The target was a cyanovirin-N domain protein from Nostocales.

Target sequence: MKQNLFNVIALLATSTLVGINNPANATPSNYQKSCNNISVFGNVLSANCSRTNGSFNKTSIVLRGIENINGTFKVTDPGKVSNYQFTCQNIRIRGNDLKAACKSRNGTLKWTSTVLQGIENINGVLKYSSSP

Starting binder sequence: QMSRLLRRFRRRAIRAVRRFKRRARRNGGASAAEVQRFRQSQYRRARRVVKNASREEQDQGYIMLAALLKSV

Computed backbone of the complex, before any changes:
Amino acid sequence: MKQNLFNVIALLATSTLVGINNPANATPSNYQKSCNNISVFGNVLSANCSRTNGSFNKTSIVLRGIENINGTFKVTDPGKVSNYQFTCQNIRIRGNDLKAACKSRNGTLKWTSTVLQGIENINGVLKYSSSP
Amino acid sequence: QMSRLLRRFRRRAIRAVRRFKRRARRNGGASAAEVQRFRQSQYRRARRVVKNASREEQDQGYIMLAALLKSV
Repeated sequence: MKQNLFNVIALLATSTLVGINNPANATPSNYQKSCNNISVFGNVLSANCSRTNGSFNKTSIVLRGIENINGTFKVTDPGKVSNYQFTCQNIRIRGNDLKAACKSRNGTLKWTSTVLQGIENINGVLKYSSSP
Repeated sequence: QMSRLLRRFRRRAIRAVRRFKRRARRNGGASAAEVQRFRQSQYRRARRVVKNASREEQDQGYIMLAALLKSV
């Protein structure tokens, strides 16, 4: 009986650990360490990124999975092209931190920011790390 | 490299930008609201055109449109 209770407790503890979110979805972008001239226009991130040979390449990527939910950036469907540019203005980027003034449900603008997730510089090209 | 879908979309986007800029010059410029409304209309068209396209075609379409809209 006690060994069975111990096994149940251990399983619950394991289930608690498994219940935490996938760490790959919480990986901050690191491209800013090897790219300069980082800018954003609408849902397009652009930068000048170093290749492995030391040369630089101008590269762009479409931001995905970022939506404006009631004036706040939320990460939603990572496969979906971001649509926040329809309801946000003054969109800017500093390193990997996206900032904008976004419309809430009552029509007021709220400043919001989010750290971009999962974007890397791969040999001078901006890519999502979970993309094949 | 660029698909037939994207080439057609690009031509239409260039024409729309040129027409918007001509009208803005005649009127002494465009307001921020007019520019935003124009940009939003082009984003809506891009979304419709590339809705069922491959991920690569979607990216190419939005990246190309962003370059054009910076001039507005």

Every structure and binding effect described here was computed, not measured.

The first mutant, D59L, replaced an aspartate in the binder's third helix that lay against target V62 and formed a salt bridge with target R64. Under this substitution, predicted affinity moved sharply downward from that of the starting design. No reliable bound structure emerged. Leucine cannot pair with arginine's positive charge, so the lost salt bridge was the likely cause.

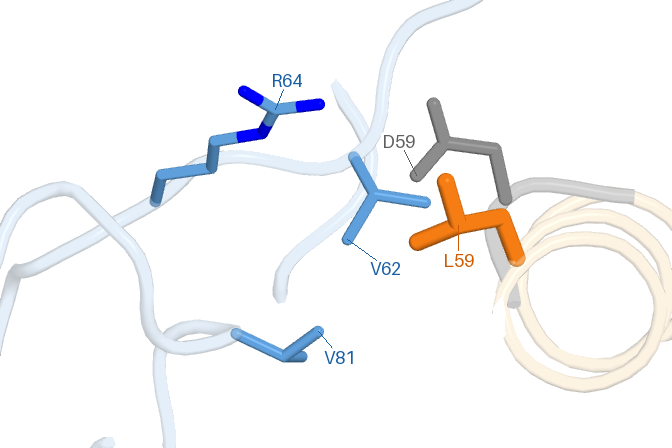
D59L, with the old side chain in gray, the new one in orange, and target V62, R64 and V81 in blue. Throughout, dashed lines are the polar contacts of just the one model drawn; the discussion ignores those that don't recur across predictions.

I63V/A66G shortened two binder residues: I63, which touched target V44, S60 and V62, and A66, which touched V44. The pair seemed to diminish modelled affinity greatly. V63 reached only V44, and G66 merely grazed target F41. Lost nonpolar surface and glycine's poor helix propensity may both have contributed.

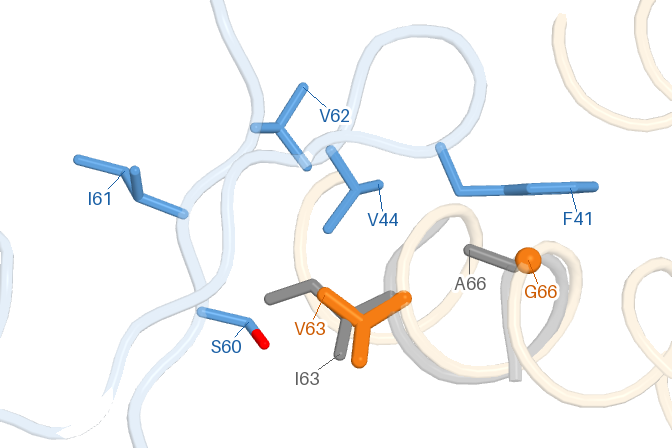
I63V/A66G beside target F41, V44, S60 and V62.

A66R put a long, charged side chain in place of the alanine facing target V44. Binding dropped, per the model. The arginine met target F41 and V44 and hydrogen-bonded to S46, but these contacts perhaps failed to repay the cost of confining a bulky cation against a nonpolar surface.

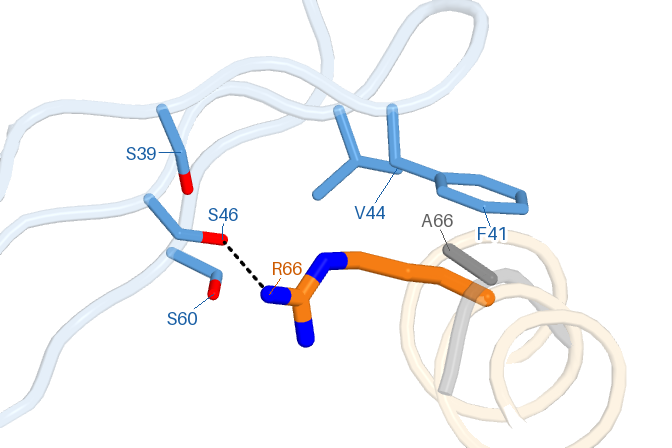
A66R beside target F41, V44 and S46.

Q58T/L69I changed a glutamine that hydrogen-bonded to target R64 and a leucine that rested on target F41. What it produced was tighter predicted binding, and this mutant became the current lead. T58 only brushed target R64 and V81, while I69 stayed on F41. The contacts did not explain the gain, and neither substitution could be credited alone.

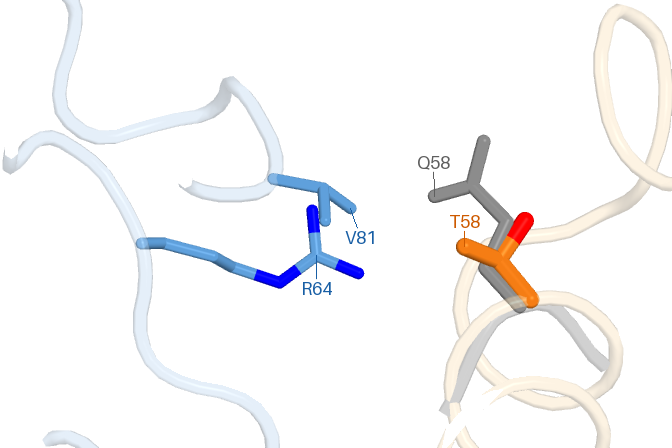
Q58T beside target R64 and V81.

R39V/A66F, built on that lead, altered a second-helix arginine lying on target F41 and the alanine now touching both F41 and V44. The model suggested that affinity ended far lower than before, and it could not place the binder with confidence. The phenyl ring may have crowded the interface, or valine may have been too short to reach F41.

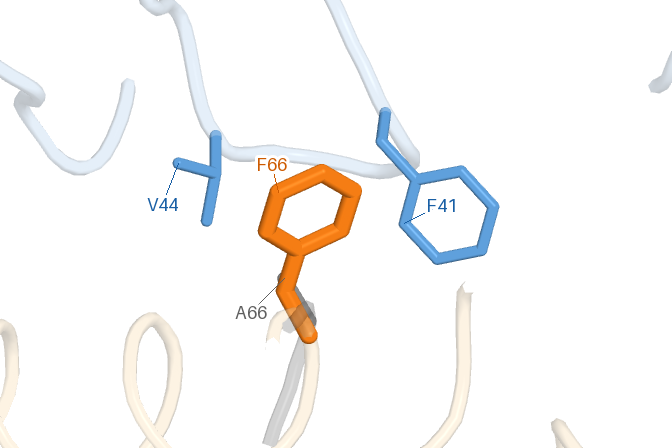
A66F laid onto the earlier design's pose, with target F41 and V44.

Y43R exchanged a second-helix tyrosine that leaned on target Q85 and F86. Under Y43R, computed affinity moved upward, and the substitution joined Q58T/L69I in the current lead. Arginine kept the same partners. Binder Q40 gained a hydrogen bond to the Q85 backbone, while binder I63 lost touch with target V44. A small shift favoring that bond may have accounted for the improvement.

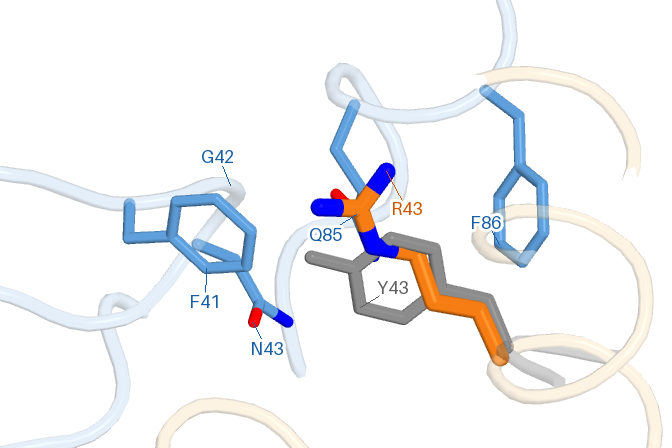
Y43R beside target F41, Q85 and F86.

R55S/I69L restored the leucine facing target F41 and removed an arginine that hydrogen-bonded to target S131 and lay against target R64 despite their like charges. Binding fell steeply, per the model. L69 still met F41, but S55 scarcely reached R64. The arginine's contacts may have outweighed any repulsion, although the reversion at 69 could also have hurt.

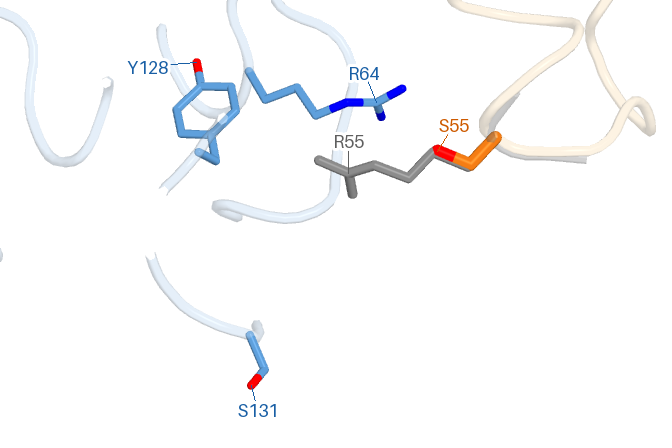
R55S beside target R64, Y128 and S131.

R43G/I69V removed the side chain resting on target Q85 and F86 and trimmed the one on target F41. The result was weaker predicted binding. G43 hardly touched F86, and V69 had no persistent partner. New contacts, from binder Q36 to target Q89 and binder Y62 to target N43, apparently did not compensate for reduced coverage of the phenylalanines.

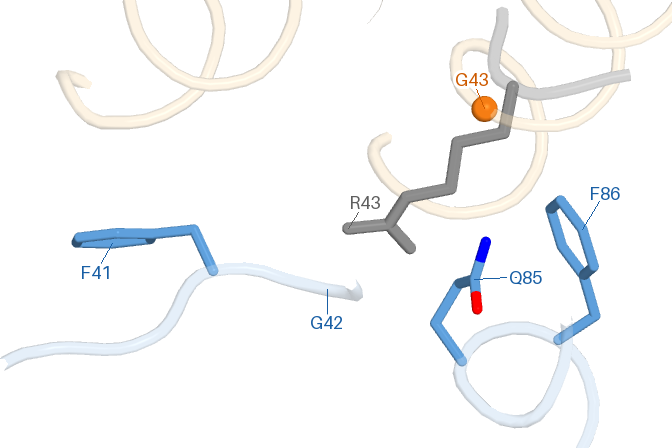
R43G beside target F41, Q85 and F86.

R43N/D59N placed asparagines where the binder met target Q85 and F86 and where it formed the salt bridge with target R64. The model put affinity far below that of the current lead and gave no dependable complex. Asparagine keeps aspartate's size but not its charge, which again suggested a role for the salt bridge, though R43N may have shared the blame.

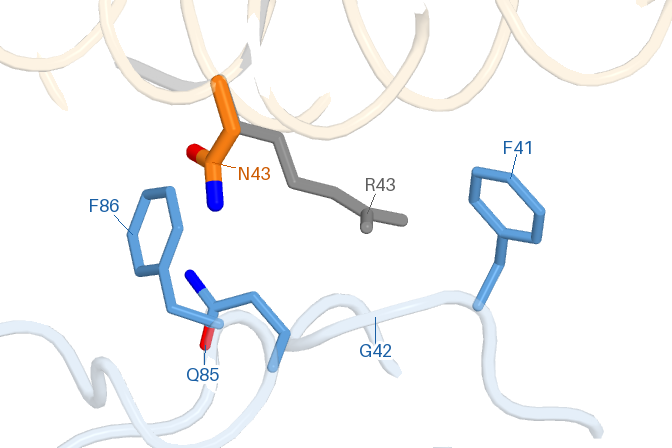
R43N laid onto the earlier design's pose, with target F41, Q85 and F86.

R55Q/K70Y replaced the arginine beside target R64 and S131 and a lysine lying on target F41. Under these substitutions, expected affinity moved downward. Q55 still touched R64, and both Y70 and binder A66 met F41. The hydrogen bond to S131 was gone, a plausible cost that could not be separated from the tyrosine's effect.

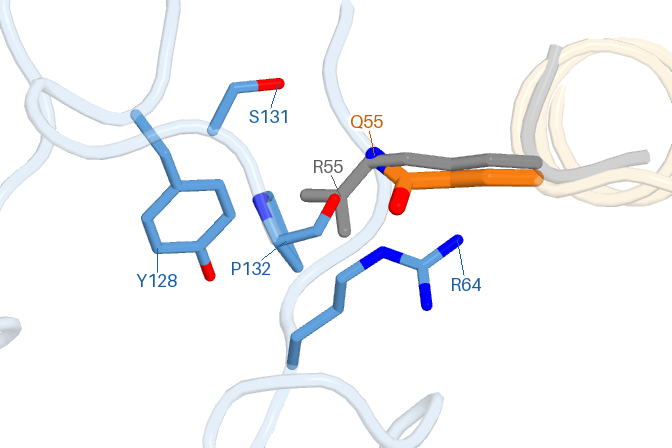
R55Q beside target R64, Y128, S131 and P132.

Q40L/R55L changed the binder's hydrogen-bond donors to the backbone of target Q85 and F86 and to target S131, respectively. It appeared to reduce computed affinity severely. L40 retained contact with F86, while L55 only skimmed target R64. Leucine side chains cannot hydrogen-bond, which probably made them poor replacements at one or both sites.

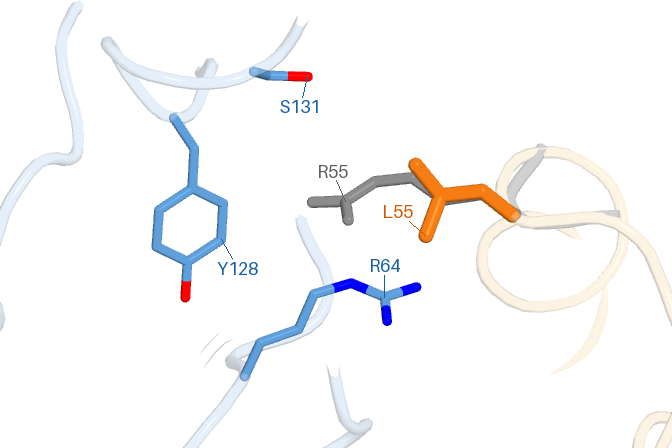
R55L beside target R64, Y128 and S131.

D59A/A66N altered the aspartate paired with target R64 and the alanine against target V44. When it was tried, modelled binding dropped a long way, and the binder's position became uncertain. Loss of the salt bridge was a likely factor, perhaps compounded by a polar amide facing valine.

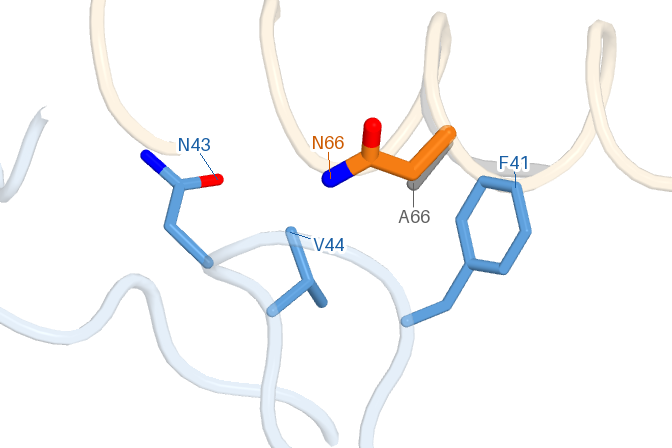
A66N laid onto the earlier design's pose, with target F41, N43 and V44.

T58I changed a threonine that made only glancing contact with target R64 and V81. What it produced was much weaker predicted binding, with no trustworthy bound arrangement. Such light contacts did not explain so large a loss. Threonine and the original glutamine are both polar, so a wholly nonpolar side chain may have been unwelcome near R64.

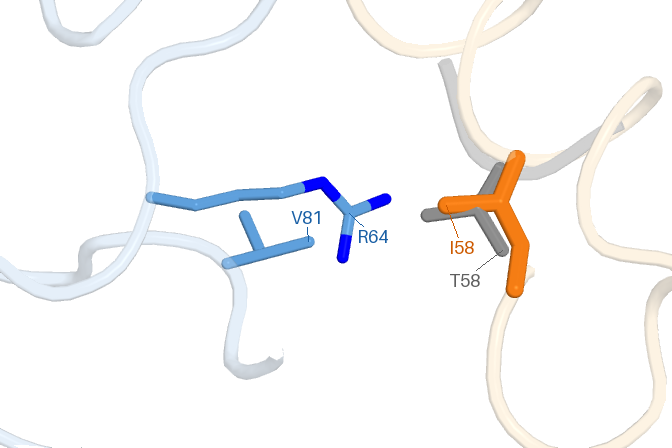
T58I laid onto the earlier design's pose, with target R64 and V81.

R39N shortened the second-helix residue lying across target F41. The model suggested that this left affinity much lower than before, and it found no convincing docking geometry. Arginine's long chain and flat, charged tip suit an aromatic ring, and asparagine presumably could not supply the same contact.

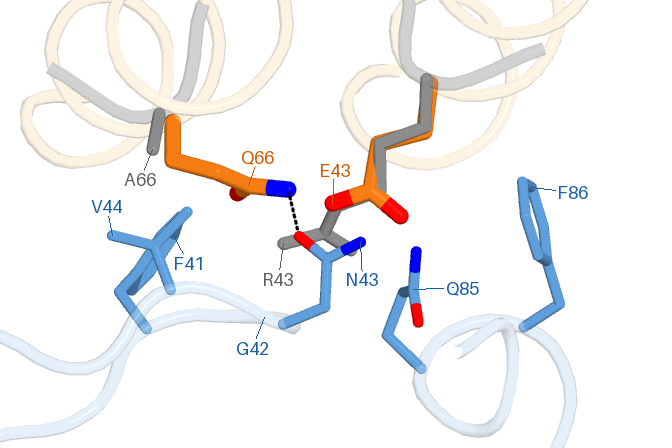
R39N beside target F41.

Correction of order is needed here only in that a double mutant preceded R39N: R43E/A66Q reversed the charge facing target Q85 and F86 and enlarged the residue on target V44, and predicted affinity fell far below that of the current lead. E43 kept its partners, and Q66 touched target F41 and V44 and hydrogen-bonded to target N43, but binder Q40 lost its bond to Q85. Either the negative charge or the added bulk may have disturbed the fit.

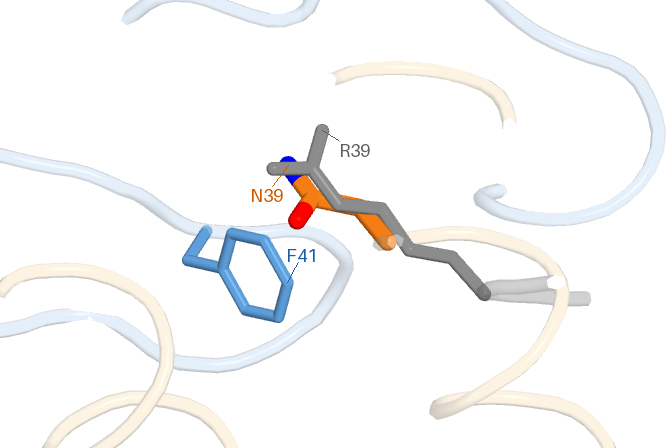
R39N beside target F41.

Q36N/Q40R changed a glutamine that just reached target Q85 and C88 and another that bonded to the backbone of target Q85 and F86. Under this pair, predicted affinity moved downward. N36 made no lasting contact, R40 touched F86 without the backbone bonds, and binder R55 lost its bond to target S131. The missing hydrogen bonds were the likeliest cause.

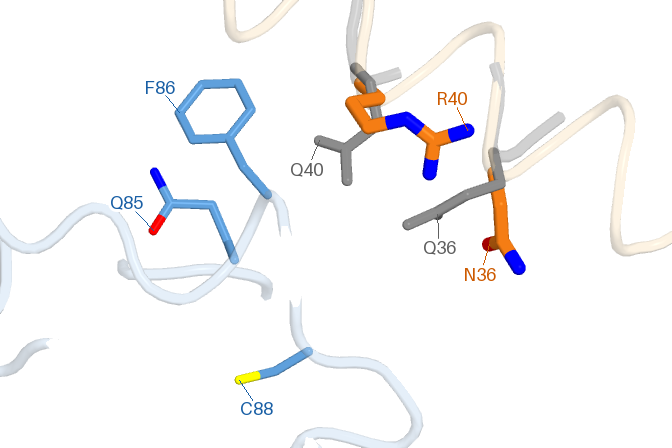
Q36N/Q40R beside target Q85, F86 and C88.

R43Q/I63V shortened the arginine on target Q85 and F86 and the isoleucine on target S60 and V62. It seemed to diminish modelled affinity. Q43 kept only F86, V63 kept only S60, and binder Q40 no longer nestled against F86. Binder Y62 gained contact with target N43, apparently too little to offset the looser fit.

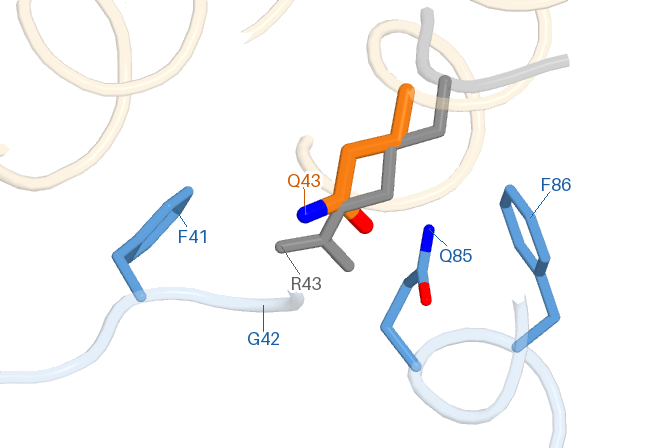
R43Q beside target F41, Q85 and F86.

R47A/A66P replaced an arginine resting on target F86 and the alanine on target V44. Binding fell heavily, per the model, and no well-defined complex remained. Proline probably distorted the third helix, while alanine at 47 would have left F86 less covered.

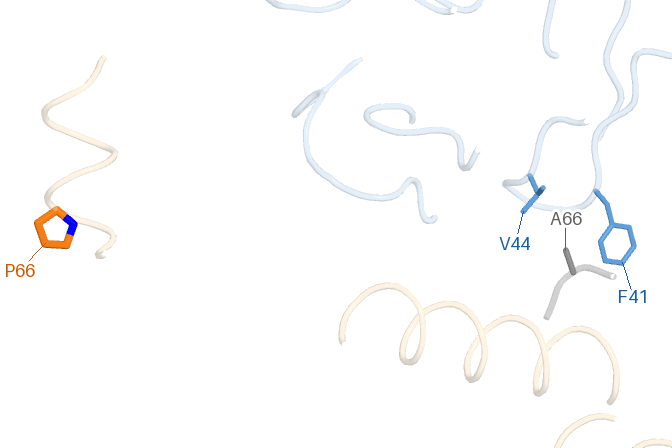
A66P laid onto the earlier design's pose, with target F41 and V44.

The best design overall carried Y43R/Q58T/L69I. It was predicted to bind better than the starting design, through a confidently modelled interface.

Final binder sequence: QMSRLLRRFRRRAIRAVRRFKRRARRNGGASAAEVQRFRQSQRRRARRVVKNASREETDQGYIMLAALIKSV

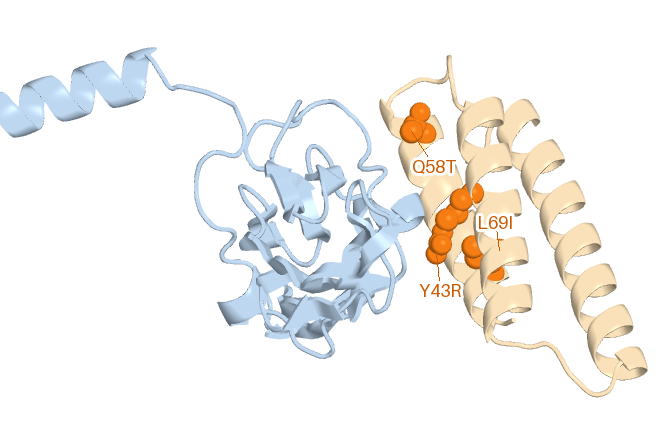
The final complex, with the target pale blue, the binder pale orange and the side chains that differ from the start as orange spheres.

The predictions favored a binder that covered the target's phenylalanines, using R39, I69 and K70 on F41 and R43, R44 and R47 on F86. Single substitutions supported arginine over asparagine at 39 and over tyrosine at 43. The favored polar anchors were an aspartate at 59 for target R64, a glutamine at 40 for the backbone of Q85 and F86, and an arginine at 55 for S131, although the evidence at 40 and 55 came only from double mutants. Along the third helix, the best design set a small, polar T58 near target R64, an aromatic Y62 on V81, a branched I63 on S60 and V62, and a compact A66 on V44.

The changes to avoid, by these predictions, were neutralizing D59, putting isoleucine at 58, shortening the interface arginines or I63, and replacing A66, where even added contacts came with weaker computed binding.